Student: What is the starting design, and how does it sit?

The target is a DUF3224 domain-containing protein: MDTTETITARFEVTGWDPEPLAGLDGDWVGAIVMRKRYTEGLVGESVAHFVSSGTEEGGRGYLAAERVTGALPDGRNGSFTVHHGALQHPDDPSAFGYIVPGTGTGDFAAFRGEARILHDERGPFFVLSLAG

The binder is an 80-residue minibinder: NELEIAKEVFDRMENLTKALIKEKKNESGSDDDDDDDDEEFKKKTYETLEKFLKEFIKQNPGLSKKQVRLLYLLLLIVMF

Co-folded model of the target and the binder:
Amino acid sequence: MDTTETITARFEVTGWDPEPLAGLDGDWVGAIVMRKRYTEGLVGESVAHFVSSGTEEGGRGYLAAERVTGALPDGRNGSFTVHHGALQHPDDPSAFGYIVPGTGTGDFAAFRGEARILHDERGPFFVLSLAG
Amino acid sequence: NELEIAKEVFDRMENLTKALIKEKKNESGSDDDDDDDDEEFKKKTYETLEKFLKEFIKQNPGLSKKQVRLLYLLLLIVMF
Repeated sequence: MDTTETITARFEVTGWDPEPLAGLDGDWVGAIVMRKRYTEGLVGESVAHFVSSGTEEGGRGYLAAERVTGALPDGRNGSFTVHHGALQHPDDPSAFGYIVPGTGTGDFAAFRGEARILHDERGPFFVLSLAG
Repeated sequence: NELEIAKEVFDRMENLTKALIKEKKNESGSDDDDDDDDEEFKKKTYETLEKFLKEFIKQNPGLSKKQVRLLYLLLLIVMF
């Protein structure tokens, strides 16, 4: 029996700040740290570190590492790390995300699988598709 | 200050995105899932946000390259 579990976790951005990049002298990359509160489906918080690049005439993209800590309605709790990113280009847009296997703690120790950010009229949410 | 301005721009882009998604749902009149329209909608939404951001940058010529890069990162975060 296929038992892929899906978790939908709504979040709000609660703040962000620019982040210095040590050893870099240029305009090709920027960084911020962002804080989120998870309000439905998973109740908790996260910190995400973004690095980004782009040009006025070309594509734009980011990579992020995000640490989520929280609890599910069924009582499971713990933390895990998500890597996610996006590329915006007229010809080749894409987005990706995954739970980094082995980074889970507590009840999330075995978490791995896909992590996508989607949007609706209430704002953003993660869809976590846990692999088996 | 420049950081507070960027945070206001982020909030405005979030609100605009929510409004555009709500408008699309009203046009469909239901919870109909149409994947081809979603890609076109996402492209139009990005163009709308980018147009907004370009106009904002034009009206604020004192922004540094770092600040402009930050605004474009925020656009990606709102979209993706």

Tutor: All structures and outcomes here are computed, not measured. The binder's helices lie against the target's strands. Binder Phe10, Leu70 and Leu74 gather around target Trp16, while binder Leu73 and Ile77 cover target Ile32 and Phe50. Salt bridges reach target Asp17, Asp27, Arg60 and Glu121. Each step starts from the best design so far, and only improvements carry forward.

Student: How does binding change with tyrosine in place of Lys7, lysine in place of Glu50, phenylalanine in place of Leu74 and methionine in place of Leu76?

Tutor: Predicted binding erodes sharply. Positions 7 and 50 lose their salt bridges to target Asp17 and Arg60, a plausible cause.

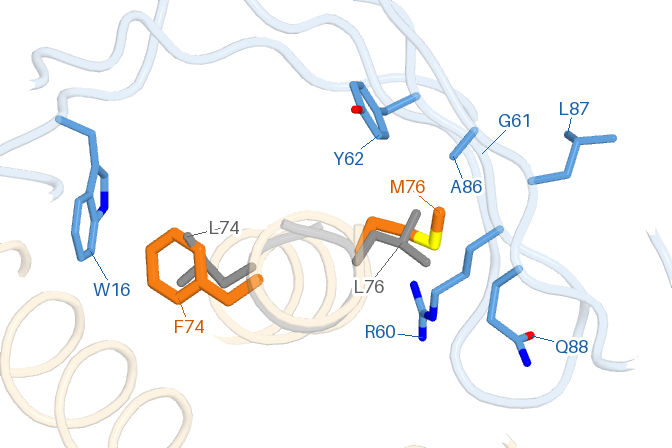
The Met76 and Phe74 edits (orange, old side chains gray) appear with target Trp16, Arg60 and Tyr62 (blue). Each close-up shows one of several predicted models, with close polar atoms joined by dashes; the text counts only contacts that most of the models share.

Student: Is it an improvement to put tryptophan in place of Tyr46, isoleucine in place of both Leu70 and Phe80, and histidine in place of Ile77?

Tutor: No, it is a large predicted setback. Trp46 drops the hydrogen bond to target Arg60, and the more polar His77 loses target Ile32.

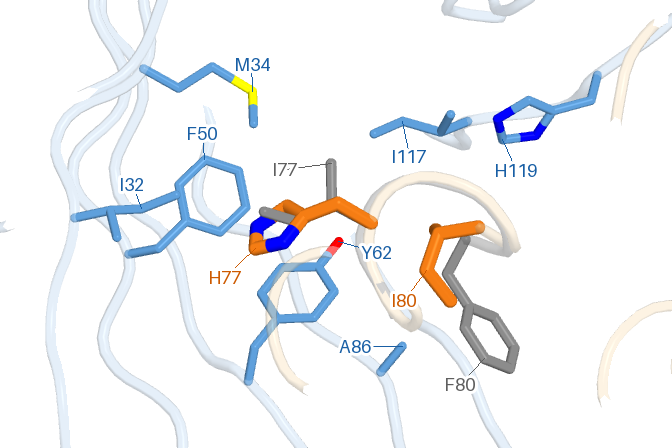
The Ile80 and His77 edits appear with target Met34, Phe50 and Tyr62.

Student: Is the complex more or less stable with threonine in place of Lys18, histidine in place of Lys22, phenylalanine in place of Leu73 and leucine in place of Phe80?

Tutor: Much less stable, as modelled. Phe73 spreads further across the strands, but Thr18 loses target Arg122 and Gly123, and Leu80 loses target Gln88.

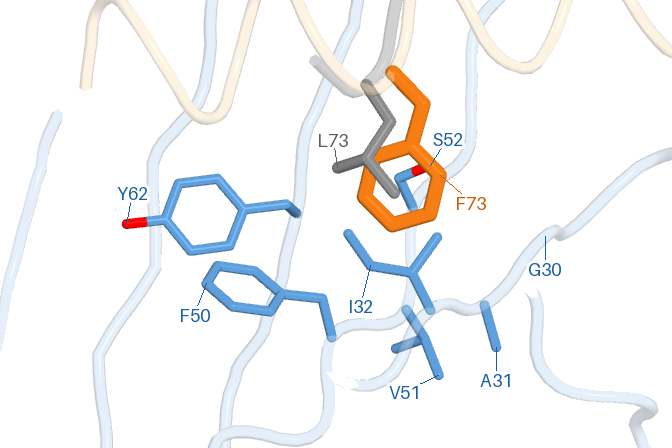
The Phe73 edit appears with target Ile32, Phe50 and Ser52.

Student: What happens with tyrosine in place of Phe10, leucine in place of Lys22, phenylalanine in place of Lys66 and alanine in place of Leu70?

Tutor: Predicted binding falls steeply. Tyr10 and Ala70 both leave target Trp16, probably exposing its large hydrophobic ring.

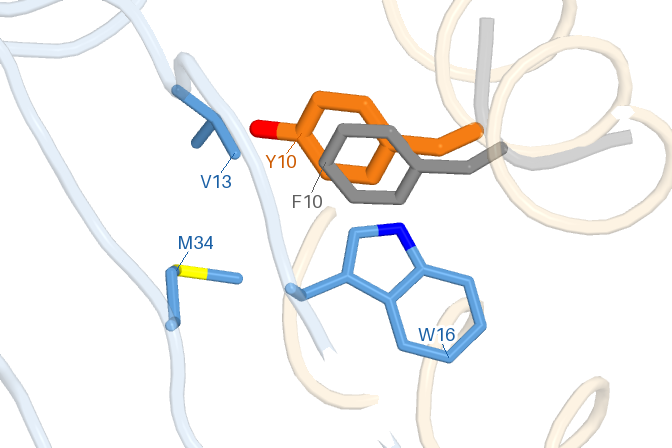
The Tyr10 edit appears with target Val13, Trp16 and Met34.

Student: Do tyrosine in place of Phe10, isoleucine in place of Lys18, phenylalanine in place of Lys65 and arginine in place of Ile77 help?

Tutor: No, the prediction is far worse. Arg77 brings positive charge among hydrophobic residues and near target Lys36, which likely repels it. Tyr10 again loses target Met34.

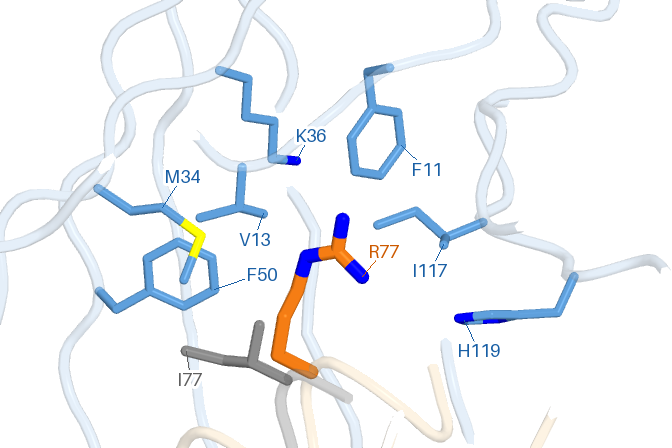
The Arg77 edit appears with target Met34, Lys36 and Phe50.

Student: How stable is the complex with asparagine in place of Lys65, lysine in place of Arg69, phenylalanine in place of Leu74 and methionine in place of Phe80?

Tutor: Computed stability drops greatly. Lys69 still pairs with target Asp27, but Met80 leaves target Ala86 and Gln88, and binder Lys7 loses its hydrogen bond and salt bridge.

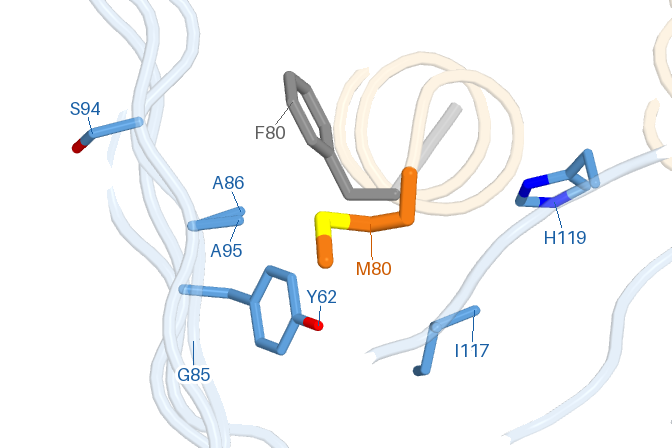
The Met80 edit appears with target Tyr62, Ile117 and His119.

Student: How do methionine in place of Phe10, alanine in place of Lys25, isoleucine in place of Lys65 and tyrosine in place of Leu73 affect binding?

Tutor: They severely weaken predicted binding. Met10 loses target Val13 and Met34, Tyr73 leaves target Ile32 and Phe50, and Ala25 cannot pair with target Glu121.

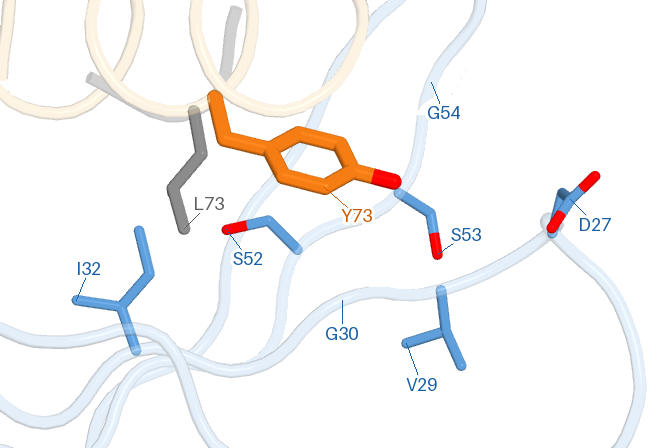
The Tyr73 edit appears with target Gly30, Ile32 and Ser52.

Student: Is the design better with isoleucine in place of Leu3, glycine in place of Ala6, proline in place of Glu14 and arginine in place of Lys65?

Tutor: No, far worse, with no reliable placement predicted. Glycine and proline may destabilize the first helix.

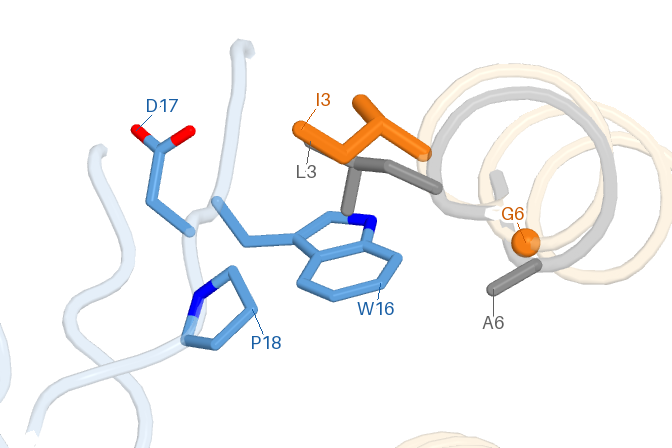
The Ile3 and Gly6 edits appear with target Trp16 and Pro18.

Student: Does stability rise or fall with valine in place of Ala6, glycine in place of Leu70, isoleucine in place of Leu73 and tryptophan in place of Phe80?

Tutor: Predicted stability plunges. The pose is too uncertain for contacts to explain it, though glycine removes a side chain that covered target Trp16.

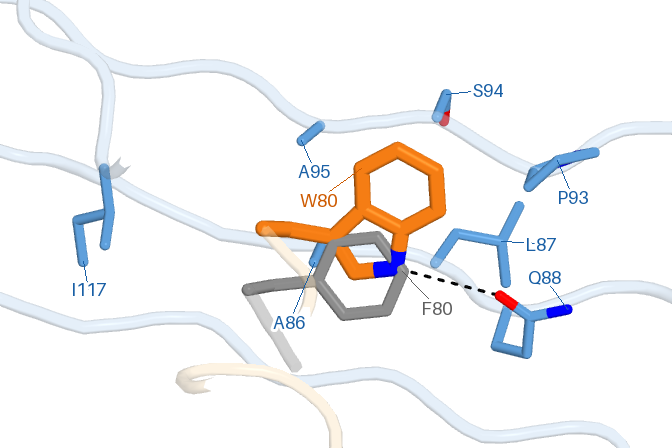
The Trp80 edit appears with target Ala86 and Gln88.

Student: What follows from asparagine in place of Glu14, glutamine in place of Leu73, phenylalanine in place of Val78 and leucine in place of Phe80?

Tutor: Much weaker predicted binding. The binder shifts, polar Gln73 abandons target Ile32 and Phe50, and position 78 loses its backbone hydrogen bond to target His119.

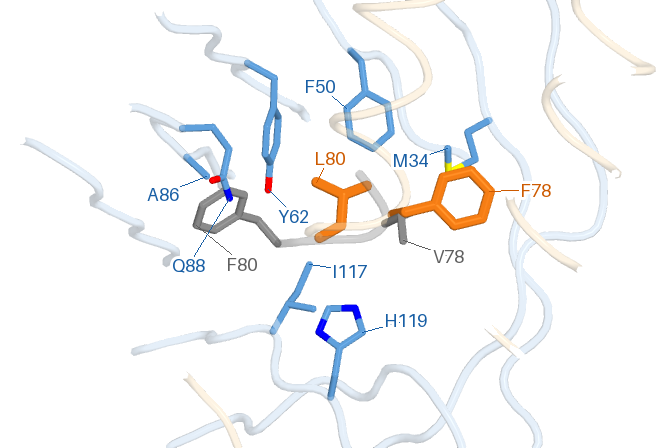
The Leu80 and Phe78 edits appear with target Phe50, Tyr62 and His119.

Student: Do aspartate in place of Lys18, glutamate in place of Tyr46 and phenylalanine in place of both Leu70 and Leu73 improve things?

Tutor: No, the prediction is worse. Asp18 leaves the target's Glu121 loop, perhaps through charge repulsion, and Glu46 lacks the hydrogen bond to target Arg60.

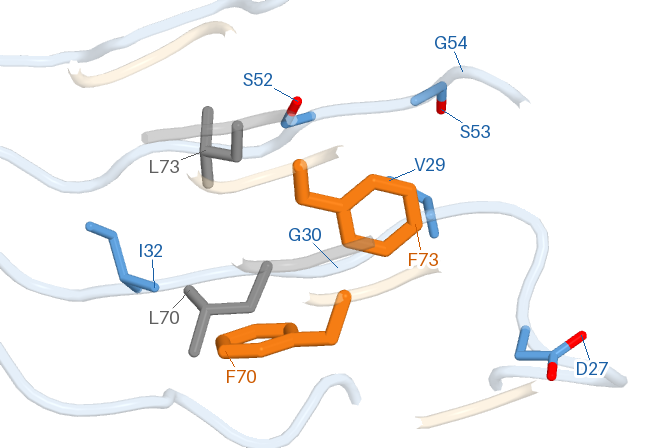
The Phe73 and Phe70 edits appear with target Gly30, Ile32 and Ser52.

Student: Is the complex more or less stable with arginine in place of Glu14, serine in place of Arg69, alanine in place of Leu73 and valine in place of Leu74?

Tutor: Less stable, as modelled. Ser69 gives up the salt bridge to target Asp27, and little Ala73 hardly reaches the strands.

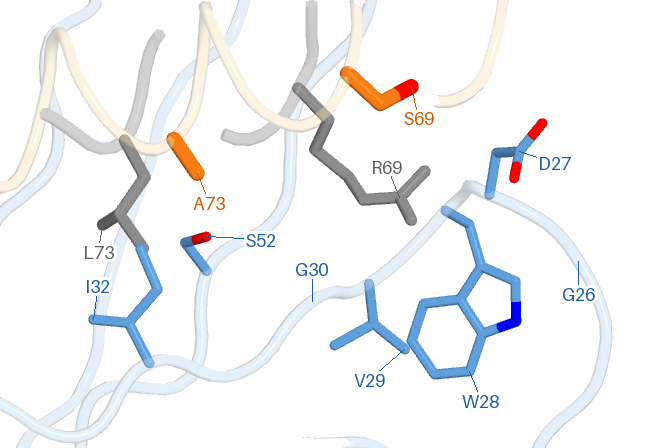
The Ser69 and Ala73 edits appear with target Asp27, Ile32 and Ser52.

Student: How does binding respond to glutamate in place of Lys7, methionine in place of Phe10, alanine in place of Arg69 and lysine in place of Leu76?

Tutor: Predicted binding erodes badly, and the placement is unreliable. Like charges may contribute: Glu7 would face target Asp17, and Lys76 target Arg60.

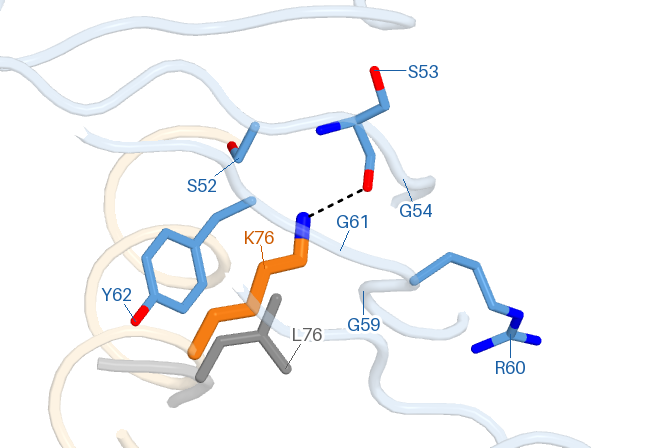
The Lys76 edit appears with target Arg60, Gly61 and Tyr62.

Student: Is it an improvement to put arginine in place of Lys7, asparagine in place of Thr17, leucine in place of Lys22 and phenylalanine in place of Leu73?

Tutor: Yes, predicted binding improves, making this the best design so far. Phe73 keeps leucine's contacts and adds target Ala31 and Val51, suggesting a flat ring suits these strands. Arg7 preserves lysine's bonds, Leu22 rests against target Glu121, and Asn17 grazes target His119. Phe73 and Leu22 also occur in losing designs, so no single edit earns the credit. All four carry forward.

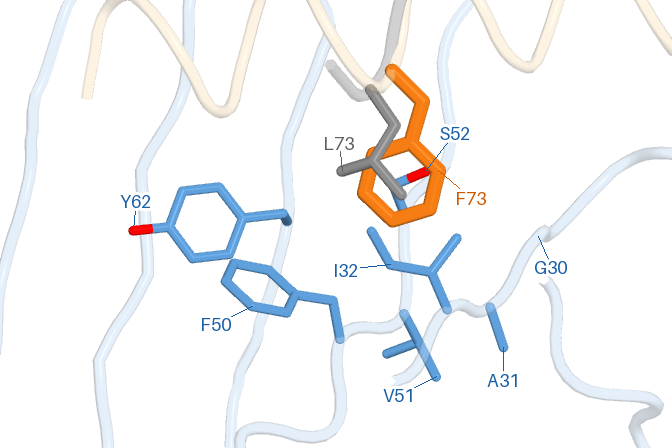
The Phe73 edit appears with target Ala31, Ile32, Phe50 and Val51.

Student: How stable is the complex with isoleucine in place of Phe10, alanine in place of Asn17, tyrosine in place of Leu70 and glutamine in place of Ile77?

Tutor: Far less stable in the prediction, with no trustworthy pose. Polar glutamine may suit target Met34 and Phe50 poorly.

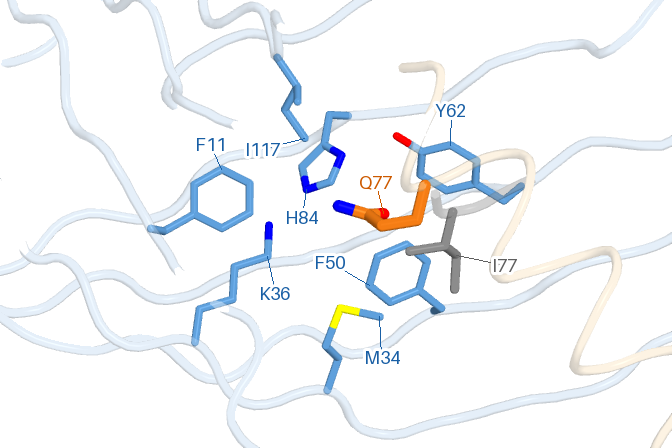
The Gln77 edit appears with target Met34 and Phe50.

Student: What happens with alanine in place of Phe10, proline in place of Lys18, glutamate in place of Lys43 and tyrosine in place of Leu70?

Tutor: Expected binding drops sharply, and the binder's position is unresolved. Alanine removes the ring that met target Trp16, and proline may disrupt the helix.

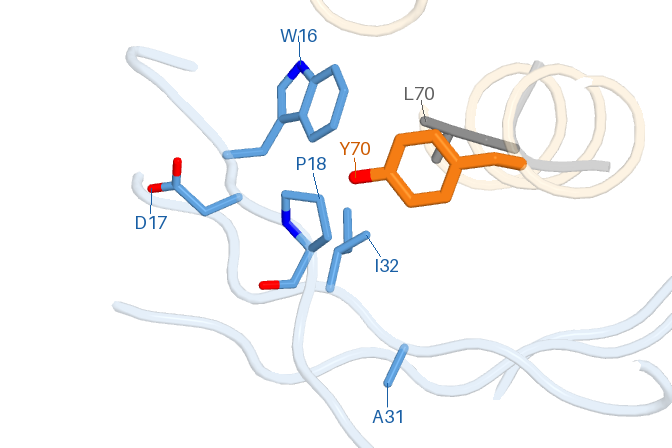
The Tyr70 edit appears with target Trp16, Pro18 and Ile32.

Student: Is the design better with asparagine in place of Tyr46 and tryptophan in place of each of Lys18, Phe73 and Leu74?

Tutor: No, it is predicted to be far worse. No dependable contacts explain why, though the bulky rings may crowd the interface.

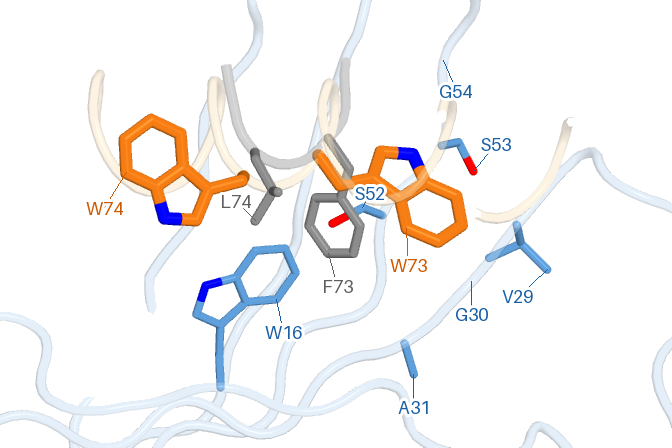
The Trp73 and Trp74 edits appear with target Trp16, Gly30 and Ser52.

Student: Does stability rise or fall with glutamate in place of Arg7, leucine in place of Lys25, glycine in place of Leu74 and phenylalanine in place of Leu76?

Tutor: Computed stability falls steeply, leaving the pose uncertain. Removing the positive partners of target Asp17 and Glu121 probably hurts, as may glycine within a helix.

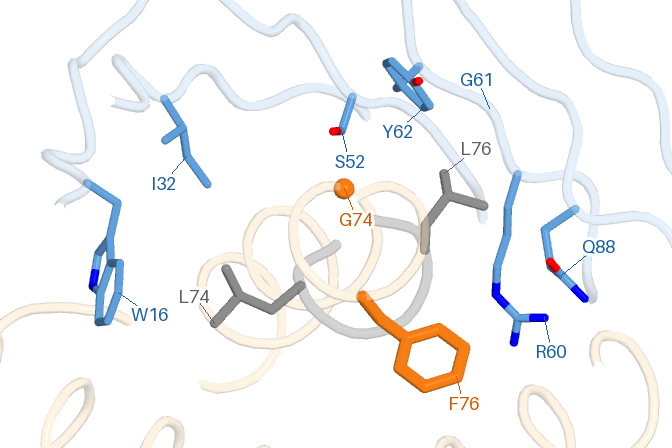
The Phe76 and Gly74 edits appear with target Trp16, Arg60 and Tyr62.

Student: How does binding change with methionine in place of Ile21, tyrosine in place of Asp38, valine in place of Met79 and histidine in place of Phe80?

Tutor: Predicted binding strengthens, and these edits are kept. Unlike the aspartate, Tyr38 reaches the target, lying against its Leu118 and hydrogen-bonding to its His119 backbone. The binder's Val79 backbone and Asn17 also bond to that histidine. His80 stays on target Ala86 and now hydrogen-bonds to target Gln88, while Met21 keeps isoleucine's contacts. The new hydrogen bonds plausibly drive the gain, though no edit is isolated.

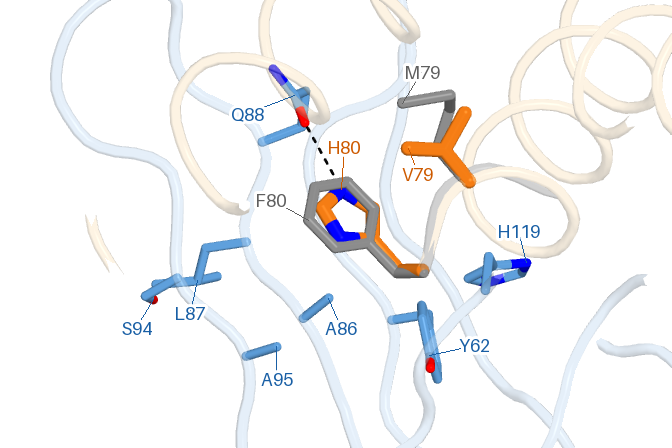
The His80 and Val79 edits appear with target Ala86, Gln88 and His119.

Student: Which design is best overall?

Tutor: The one combining Arg7, Asn17, Met21, Leu22, Tyr38, Phe73, Val79 and His80, whose interface is confidently predicted: NELEIAREVFDRMENLNKALMLEKKNESGSDDDDDDDYEEFKKKTYETLEKFLKEFIKQNPGLSKKQVRLLYFLLLIVVH

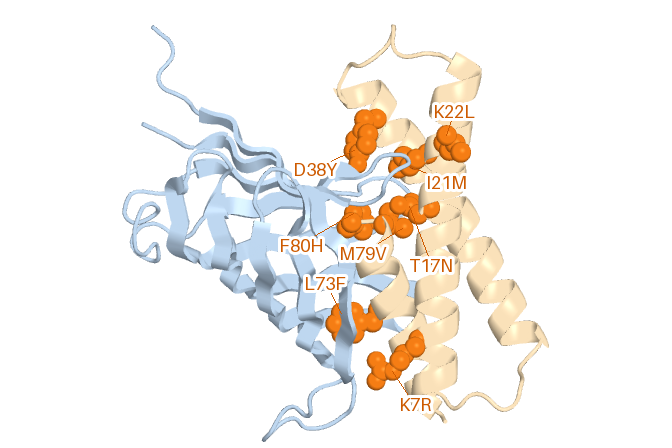
The final complex shows the target in pale blue, the binder in pale orange and the changed side chains as orange spheres.

Student: What does this target want from a binder?

Tutor: The edits come in groups, so each preference is an inference. The predictions favor a hydrophobic center: binder Phe10, Leu70 and Leu74 around target Trp16, with binder Phe73 and Ile77 over target Ile32, Met34 and Phe50. Around it, they favor positive side chains at binder positions 7, 25 and 69, facing target Asp17, Glu121 and Asp27 respectively, and Lys18 along the target's Glu121 loop. They also favor hydrogen bonds from binder positions 17, 38 and 79 to target His119, and from 80 to target Gln88. They disfavor polar or tiny residues in the center, like charges face to face, several added tryptophans at once, and glycine or proline in the helices.